Designing a minibinder against a metaxin GST-domain protein

The site on this metaxin glutathione S-transferase domain-containing protein from Paracoccaceae mixes aromatic and aliphatic side chains with charged ones, on helices and adjoining loops. A binder has to cover the greasy surface while compensating any polar group that it takes out of water. The structures and binding effects described here, however plausible, are computed predictions and have not been measured.

The target sequence is: MACSSDVPYWQVPSRATGRRFRRGLSDNERATSRAIIRMAEEHLYFHLVADRLLRDDTWPVTRDTFFGMIPKAMLGFITGKIRKTLRAGLHIQGIGRFTEIERAERATKDLEAIRLQMGDKPYLFGDAPTAADASVCPMLSGLASVPLPTEASSLVKDDDILTGYIARMREVLYHIP

The starting binder, a helical design of 63 residues, is: NNEEFFEYFRRLRKEFDGADSSERRDIFRDAMAEYLETPDEEERELLFAVAFFLHIRLREDER

The two are predicted to dock like this:
């Protein structure tokens, strides 16, 4: 079913908790799926965050775009505290201790693992999306959408397999009955 | 308008805070899926900010 986008998402009633892609997987596929989801949510995701928060050239764009709802009188103070807290968390997590080149090397390996798992399939585990695709694909889209070129964003945007995958997932999400 | 967005965000945070760890991850994944499927660029960036805050909260709770 195609949905109209005339109404902003935040004006639509609260969505039910959705595990939109619940396809049965073999035991081996289920194990692989869990590992990929962990890699995406616990490693690949932090490249999105690092590209938006740790680079001095992207931070002002991030601050103004994502935190523009904060009143101007408090914007500098609140976002400065938020950035400091997040930077400290990324340092503890690990990604904040790497150089940009080292982060790009790590992102490259994550992307290669994703491409190898996908192979010639349209989705990670076959002809239809599963939970792993619901985790991985938005991460790729978030990497590609960084407002300034970064190494990770270029790796995704310049890869026809990954950009095609993102496009396929968007089409499926628009048409889920 | 901004008030409607903040009201939505407040409701979502309340739902998230009342959820267990597994449900919290599902709420985060749903927010990222909404980000991916939303065509309007401005709305998509707001939804990414929402998903970002949920992910930070998720990591804090799992510590």
């Amino acid at each position: 079913m195609a949905c109209s986008s005339d109404v902003p998402y935040w004006q639509v009633p609260s969505r039910a908790t959705g595990r939109r892609f619940r396809r049965g997987l073999s035991d081996n596929e289920r194990a692989t799926s869990r590992a990929i989801i962990r890699m995406a949510e616990e490693h690949l995701y932090f490249h999105l965050v690092a590209d938006r928060l740790l680079r001095d050239d992207t931070w002002p764009v991030t601050r103004d775009t994502f935190f523009g709802m904060i009143p101007k009188a408090m914007l500098g103070f609140i976002t400065g505290k938020i950035r400091k807290t997040l930077r400290a968390g990324l340092h503890i997590q690990g990604i904040g201790r790497f150089t940009e080149i080292e982060r790009a090397e790590r992102a490259t390996k994550d992307l290669e693992a994703i491409r190898l798992q996908m192979g010639d399939k349209p989705y990670l585990f076959g002809d239809a999306p599963t939970a792993a695709d619901a985790s991985v694909c938005p991460m790729l889209s978030g990497l590609a959408s960084v407002p300034l070129p970064t190494e990770a964003s270029s790796l995704v945007k310049d890869d026809d397999i990954l950009t095609g995958y993102i496009a396929r997932m968007r089409e499926v999400l628009y048409h889920i009955p | 308008n901004n008030e409607e967005f903040f009201e939505y965000f407040r409701r979502l945070r309340k739902e998230f805070d009342g959820a267990d760890s597994s449900e919290r991850r599902d709420i985060f994944r749903d927010a990222m899926a909404e980000y991916l499927e939303t065509p309007d660029e401005e709305e998509r960036e707001l939804l990414f900010a929402v998903a970002f805050f949920l992910h930070i909260r998720l990591r804090e709770d799992e510590r």

Each design is made from the best one so far, the incumbent, and compared with it.

1. L47F+A51S changes two residues on binder helix 3. The starting design has no reliable placement on the target, so neither old residue has contacts to assign. I'd call L47F+A51S a predicted winner for binding the target, and it becomes the incumbent. F47 lies against target Y9 and W10, and S51 hydrogen bonds to target Y45. Aromatic packing and a directional bond could together fix the helix in place, though this design cannot separate their contributions.

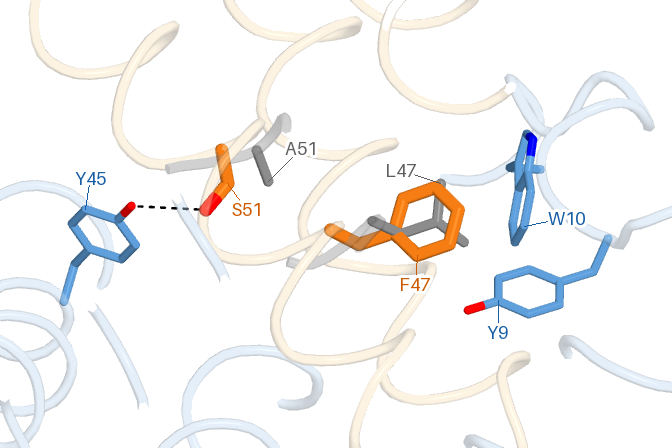
L47F+A51S is shown with old side chains in gray, new ones in orange, and target Y9, W10 and Y45 in blue. Each close-up shows one of several predicted models, with close polar atoms joined by dashes; a bond that most other predictions lack is treated as absent in the text.

2. I27Q puts an amide on helix 2, where the isoleucine only grazes target R15. Predicted binding with I27Q worsens sharply, and I27 stays. The binder no longer has a dependable docked position. So slight a contact hardly explains this; perhaps the isoleucine supports the binder's own fold.

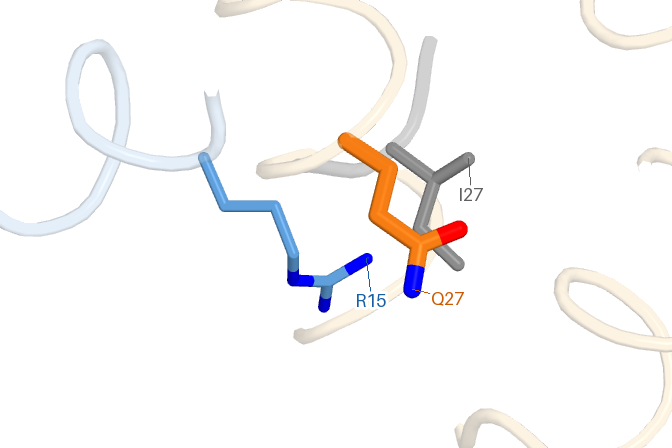
I27Q is laid onto the earlier design's pose, beside target R15.

3. E37A+E43R replaces two acids. On helix 2, E37 rests on target L173; on helix 3, E43 hydrogen bonds to target Y9 and leans on W10. Variant E37A+E43R behaves in the prediction as roughly the incumbent's equal and is not kept. A37 still meets L173, while R43 merely brushes target P8. Binder Y35 gains hydrogen bonds to target R52 and S145 and contact with S141, which may offset the losses.

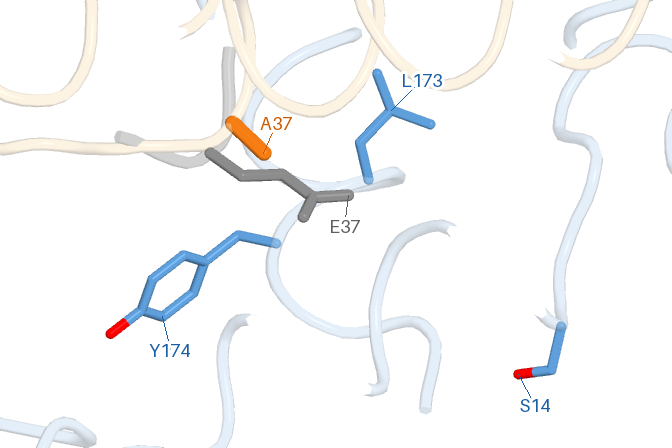
E37A is shown with target S14, L173 and Y174.

4. F28M+R29I alters neighbors on helix 2. F28 sits against target E41, Y45 and M139, and R29 both touches E41 and forms a salt bridge with it. After F28M+R29I, the binder is predicted to bind far more loosely, so the incumbent stands. No convincing complex emerges. Losing the ring, the charge pair or both could be responsible.

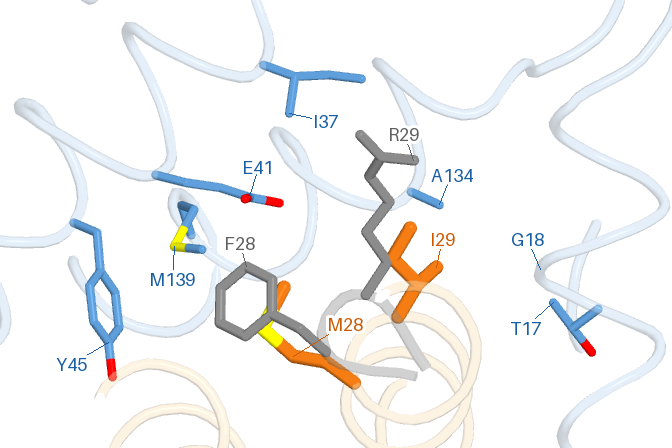
F28M+R29I is shown with target residues including I37, E41, Y45 and M139.

5. H55M changes a helix 3 histidine that hydrogen bonds to the backbone of target E41 and lies against Y45 and F46. I'd call H55M a winner for predicted binding, and it is carried forward. M55 packs against all three residues, and a flexible, nonpolar chain probably suits these rings better than a partly buried imidazole. Elsewhere, binder Y35 gains a hydrogen bond to target R52 and contact with S141, and binder L36 reaches target R170. Some helix 2 contacts go, including the salt bridge from binder D26 to target R19.

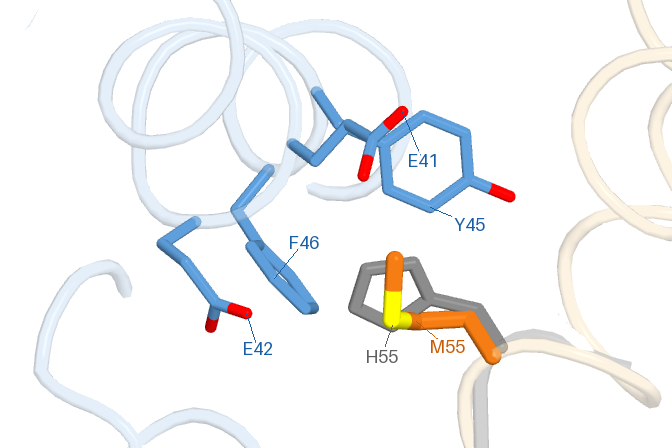
H55M is shown with target E41, E42, Y45 and F46.

6. E15Y+F28L replaces a helix 1 glutamate that hydrogen bonds to target S14, along with the helix 2 ring that meets target E41, Y45 and M139. Computed binding with E15Y+F28L worsens greatly, and both changes are dropped. The binder's placement becomes uncertain. Both designs lacking F28 fare badly, which suggests that the ring matters, but each carries a second change.

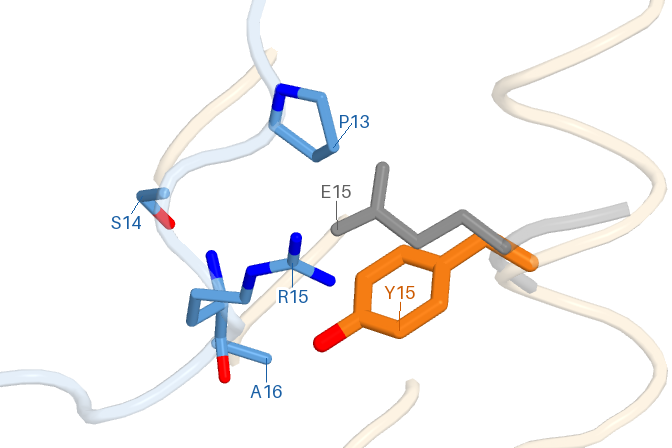
E15Y is shown with target P13, S14, R15 and A16.

7. M32R brings a positive charge to helix 2, where methionine nestles among target Y45, P138 and M139. Variant M32R is modelled as a severely compromised binder and is set aside. It has no well-defined binding mode, probably because this largely nonpolar patch cannot repay the cost of stripping water from a guanidinium group.

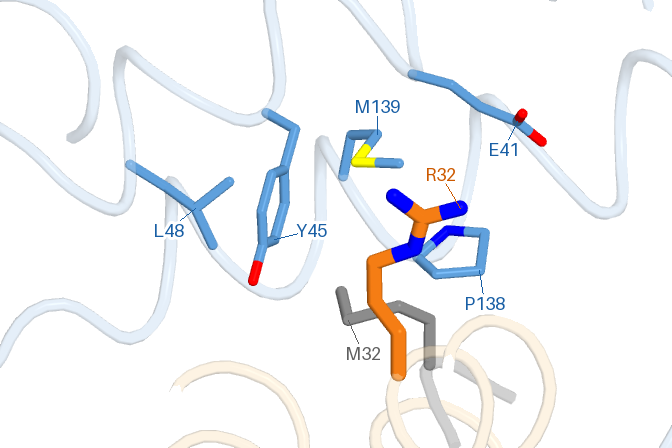
M32R is shown with target E41, Y45, L48, P138 and M139.

8. M32E puts the opposite charge in place of the same methionine, against target Y45, P138 and M139. After M32E, the binder is expected to bind much more loosely, and M32 remains. Again the complex is poorly defined. With both signs disfavored, the likely trouble is burying any charge here while giving up methionine's packing.

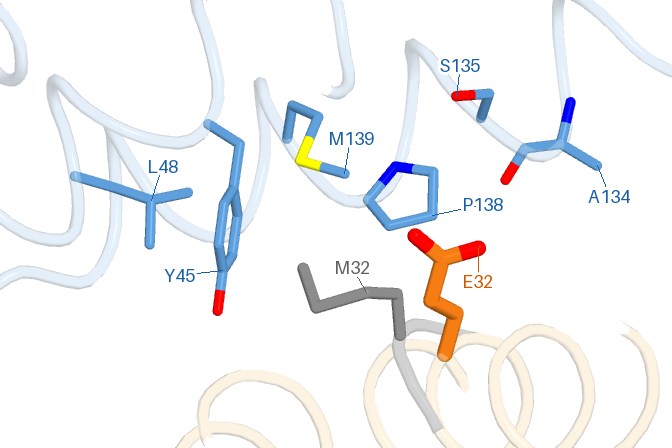
M32E is shown with target residues including Y45, L48, P138 and M139.

9. M55N puts a short amide on helix 3, where methionine spans target E41, Y45 and F46. I'd call M55N a heavy loser for predicted binding, so M55 stays. No trustworthy placement remains. Asparagine is probably too short and polar to cover the rings, consistent with methionine also outdoing histidine.

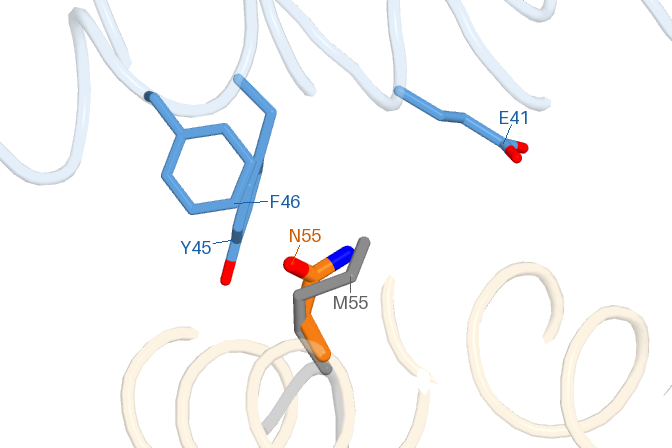
M55N is shown with target E41, Y45 and F46.

10. D30S+R59Y removes two charges. D30 on helix 2 touches target S14, and R59 on helix 3 forms a salt bridge with target E42. Modelled binding with D30S+R59Y worsens, and the incumbent is retained. S30 hydrogen bonds to the S14 backbone, Y59 rests on target Q93, and binder M32 loses target M139. I suspect the missing salt bridge, although neither change is tested alone.

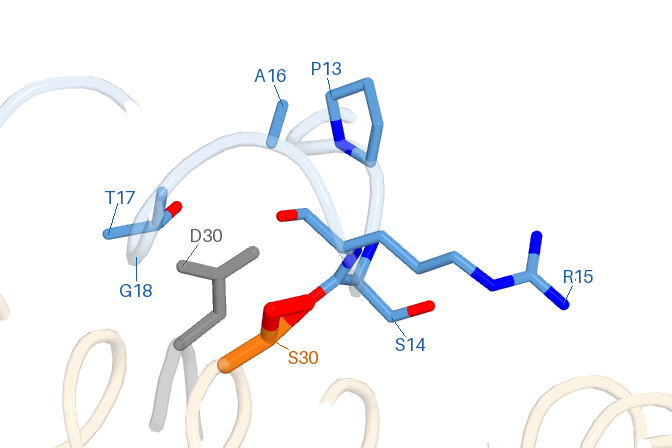
D30S is shown with the target stretch from P13 to G18.

11. E45R reverses the charge of a helix 3 glutamate paired with target R52. Variant E45R behaves as a badly compromised binder in the prediction and is discarded. Its position on the target is unresolved. The simplest reading is that an attraction has become a repulsion between two arginines.

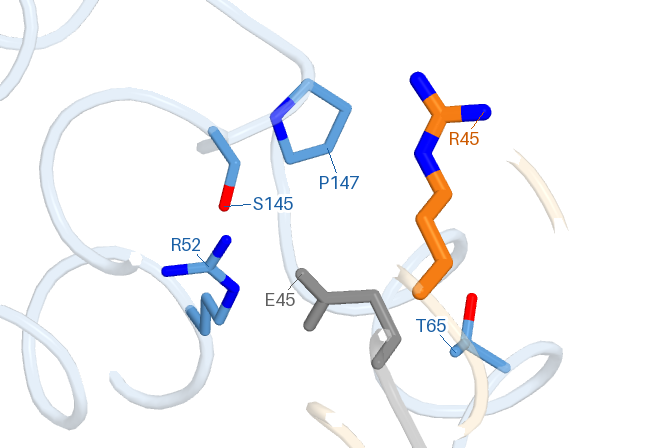
E45R is shown with target R52, T65, S145 and P147.

12. R29F substitutes an aromatic ring for the helix 2 arginine that pairs with target E41. After R29F, the binder is predicted to hold on far more weakly, and R29 is kept. It finds no reliable seat. This time position 29 changes alone, and the result suggests that hydrophobic bulk cannot replace the charge pair.

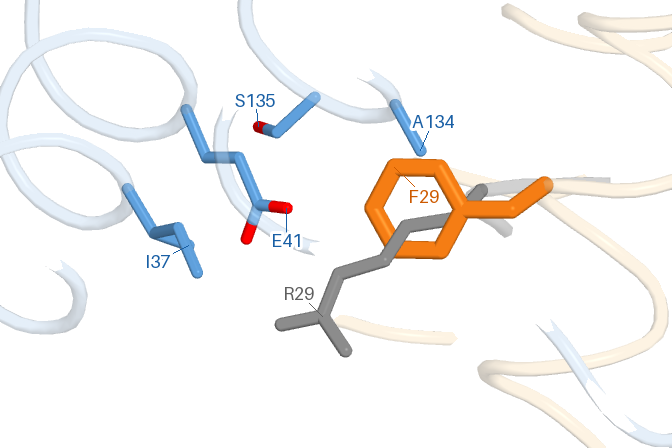
R29F is shown with target I37, E41, A134 and S135.

13. S51A restores the starting residue on helix 3, removing the hydroxyl that bonds to target Y45. I'd call S51A a predicted loser for binding by a wide margin, and serine stays. The docking becomes uncertain even with F47 and M55 present. This isolates half of design 1: S51 matters in its own right, probably through its hydrogen bond, while F47's share remains unknown.

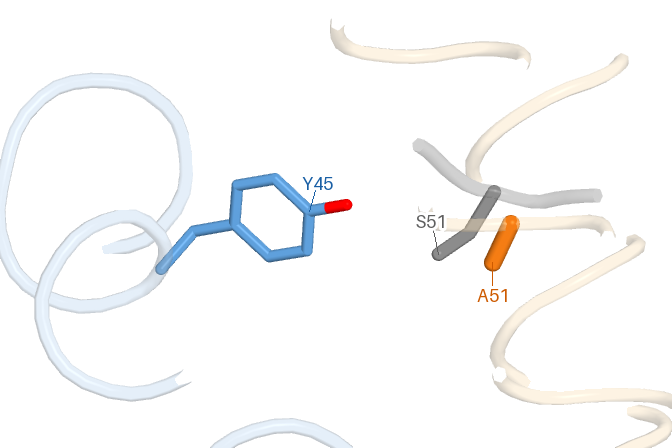
S51A is shown beside target Y45.

14. A33L enlarges a helix 2 alanine that only just reaches target T17, P138 and L173. Predicted binding with A33L improves greatly, making this the incumbent. L33 fits among target A16, A134, P138 and L173, apparently filling a hydrophobic hollow that alanine leaves open. The gain comes even though binder M32 loses target M139 and binder R44 approaches the like charge of target R170.

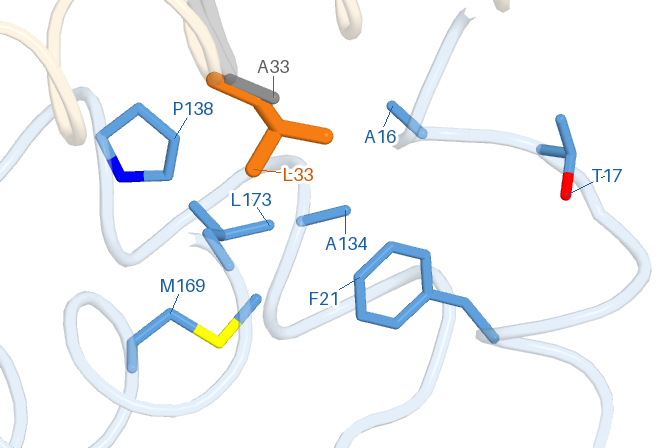
A33L is shown with target residues including A16, A134, P138 and L173.

15. L36Q makes a helix 2 position polar. The leucine contacts target C137, P138, M169, R170 and L173, and its backbone hydrogen bonds to R170. Variant L36Q is computed to be a much poorer binder and is rejected. Q36 keeps the backbone bond and most neighbors, touches target S141, and hydrogen bonds to the backbone of target I166. Binder D26 also gains a salt bridge to target R22. The added bonds presumably fail to pay for burying an amide in a greasy pocket.

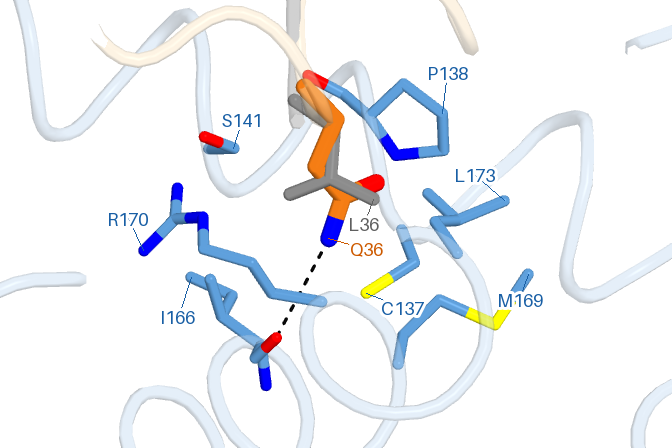
L36Q is shown with target C137, P138, S141, I166, M169, R170 and L173.

16. L36Q+R59Q replaces that same pocket leucine together with helix 3's R59, which pairs with target E42 and lies on F46. After L36Q+R59Q, the binder is expected to bind far more loosely, and neither change survives. Q36 again bonds to the target's I166 backbone, while Q59 keeps F46 but loses the salt bridge. L36Q alone is enough for a loss this large, so we learn little about R59Q.

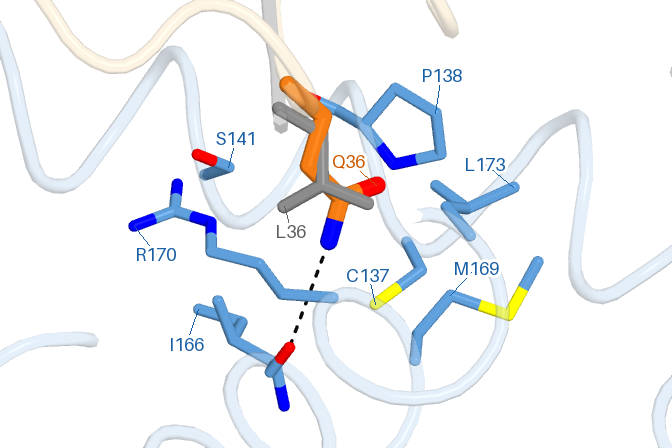
L36Q is shown with target residues including C137, P138, I166 and L173.

17. F5E+L36Q combines the same leucine replacement with a change on helix 1, where F5 skims target Y9 and W10. Modelled binding with F5E+L36Q worsens, leaving the incumbent in place. E5 makes no persistent target contact, Q36 sits much as it does alone, and binder R29 gains packing against target E41. The buried amide probably still costs something; the contacts don't clearly explain why the loss is smaller here.

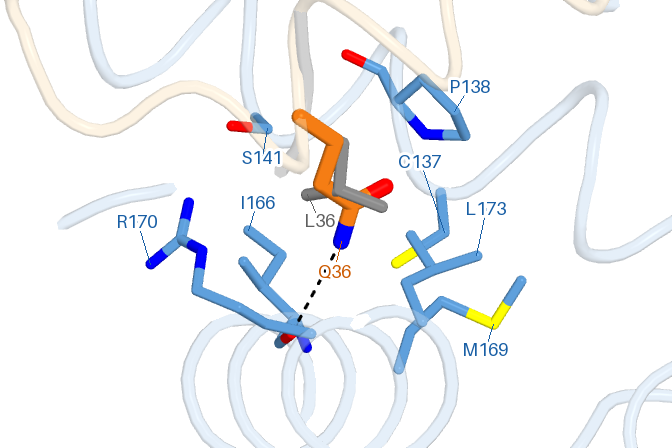
L36Q is shown with target residues including S141, I166, M169 and R170.

18. A49L+I56M changes two helix 3 residues: A49 touches target F66, and I56 is at the edge of contact with target L86. Variant A49L+I56M is predicted to bind about as well as the incumbent and is not adopted. L49 still meets F66, and M56 has no lasting partner. Binder M32 regains target M139, while binder Y8 loses target W10. The extra bulk at 49 reaches no new residue, which may be why little changes.

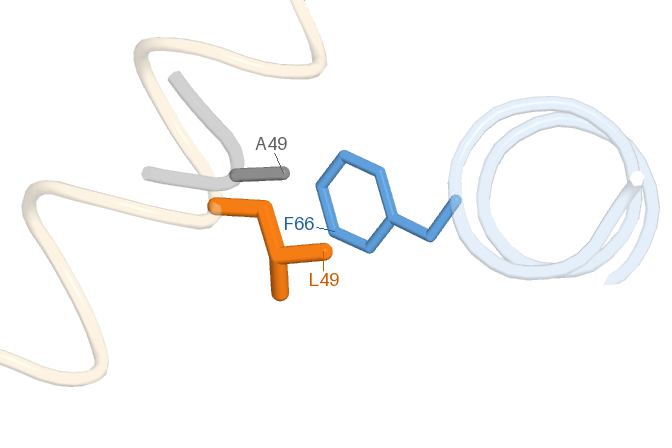
A49L is shown beside target F66.

19. S51L puts a branched hydrocarbon in place of the helix 3 serine bonded to target Y45. After S51L, the binder is predicted to bind much more loosely, so S51 remains. No credible docked arrangement is left. Leucine may crowd the tyrosine, but since alanine also fares badly, the missing hydroxyl is the likelier shared cause.

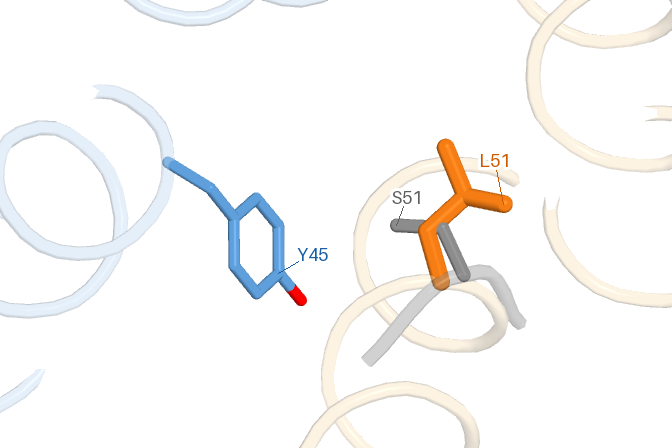
S51L is shown beside target Y45.

The best overall is design 14, carrying A33L+L47F+S51 hydroxyl and methionine changes, in full A33L+L47F+A51S+H55M. It is predicted to bind far better than the start, and its modelled interface is confidently placed.

Its sequence is: NNEEFFEYFRRLRKEFDGADSSERRDIFRDAMLEYLETPDEEERELFFAVSFFLMIRLREDER

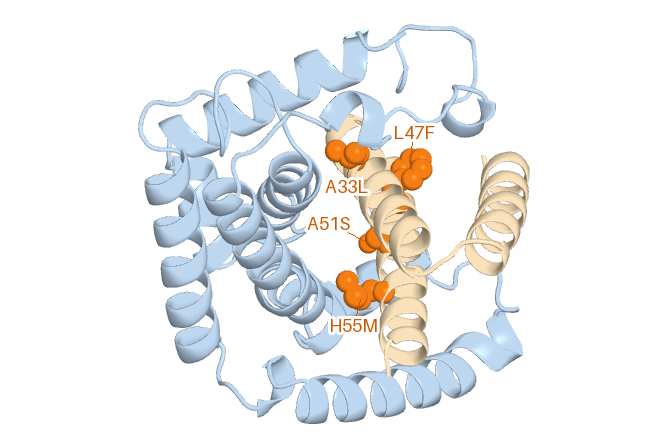
The whole final complex shows the target in pale blue and the binder in pale orange, with side chains that differ from the start as orange spheres.

The predictions favor an interface carried by binder helices 2 and 3. On helix 2, they favor leucines at 33 and 36 against the nonpolar surface around target P138 and L173. Around target Y45, they favor methionines at binder 32 and 55, a small hydroxyl at 51, and probably an aromatic ring at 28. Binder F47, F48 and F52 add further packing, though none is tested alone.

Around this core, the favored charges complement the target's: binder R29 for target E41, binder E45 for target R52 and, less certainly, binder R59 for target E42. The changes to avoid in the binder are charge at 32, polar amides at 27, 36 or 55, loss of the hydroxyl at 51, a hydrophobe at 29 and charge reversal at 45. Added bulk is favored where it reaches new nonpolar surface, as at 33, whereas an extra hydrogen bond is a poor predicted trade for a well-packed leucine.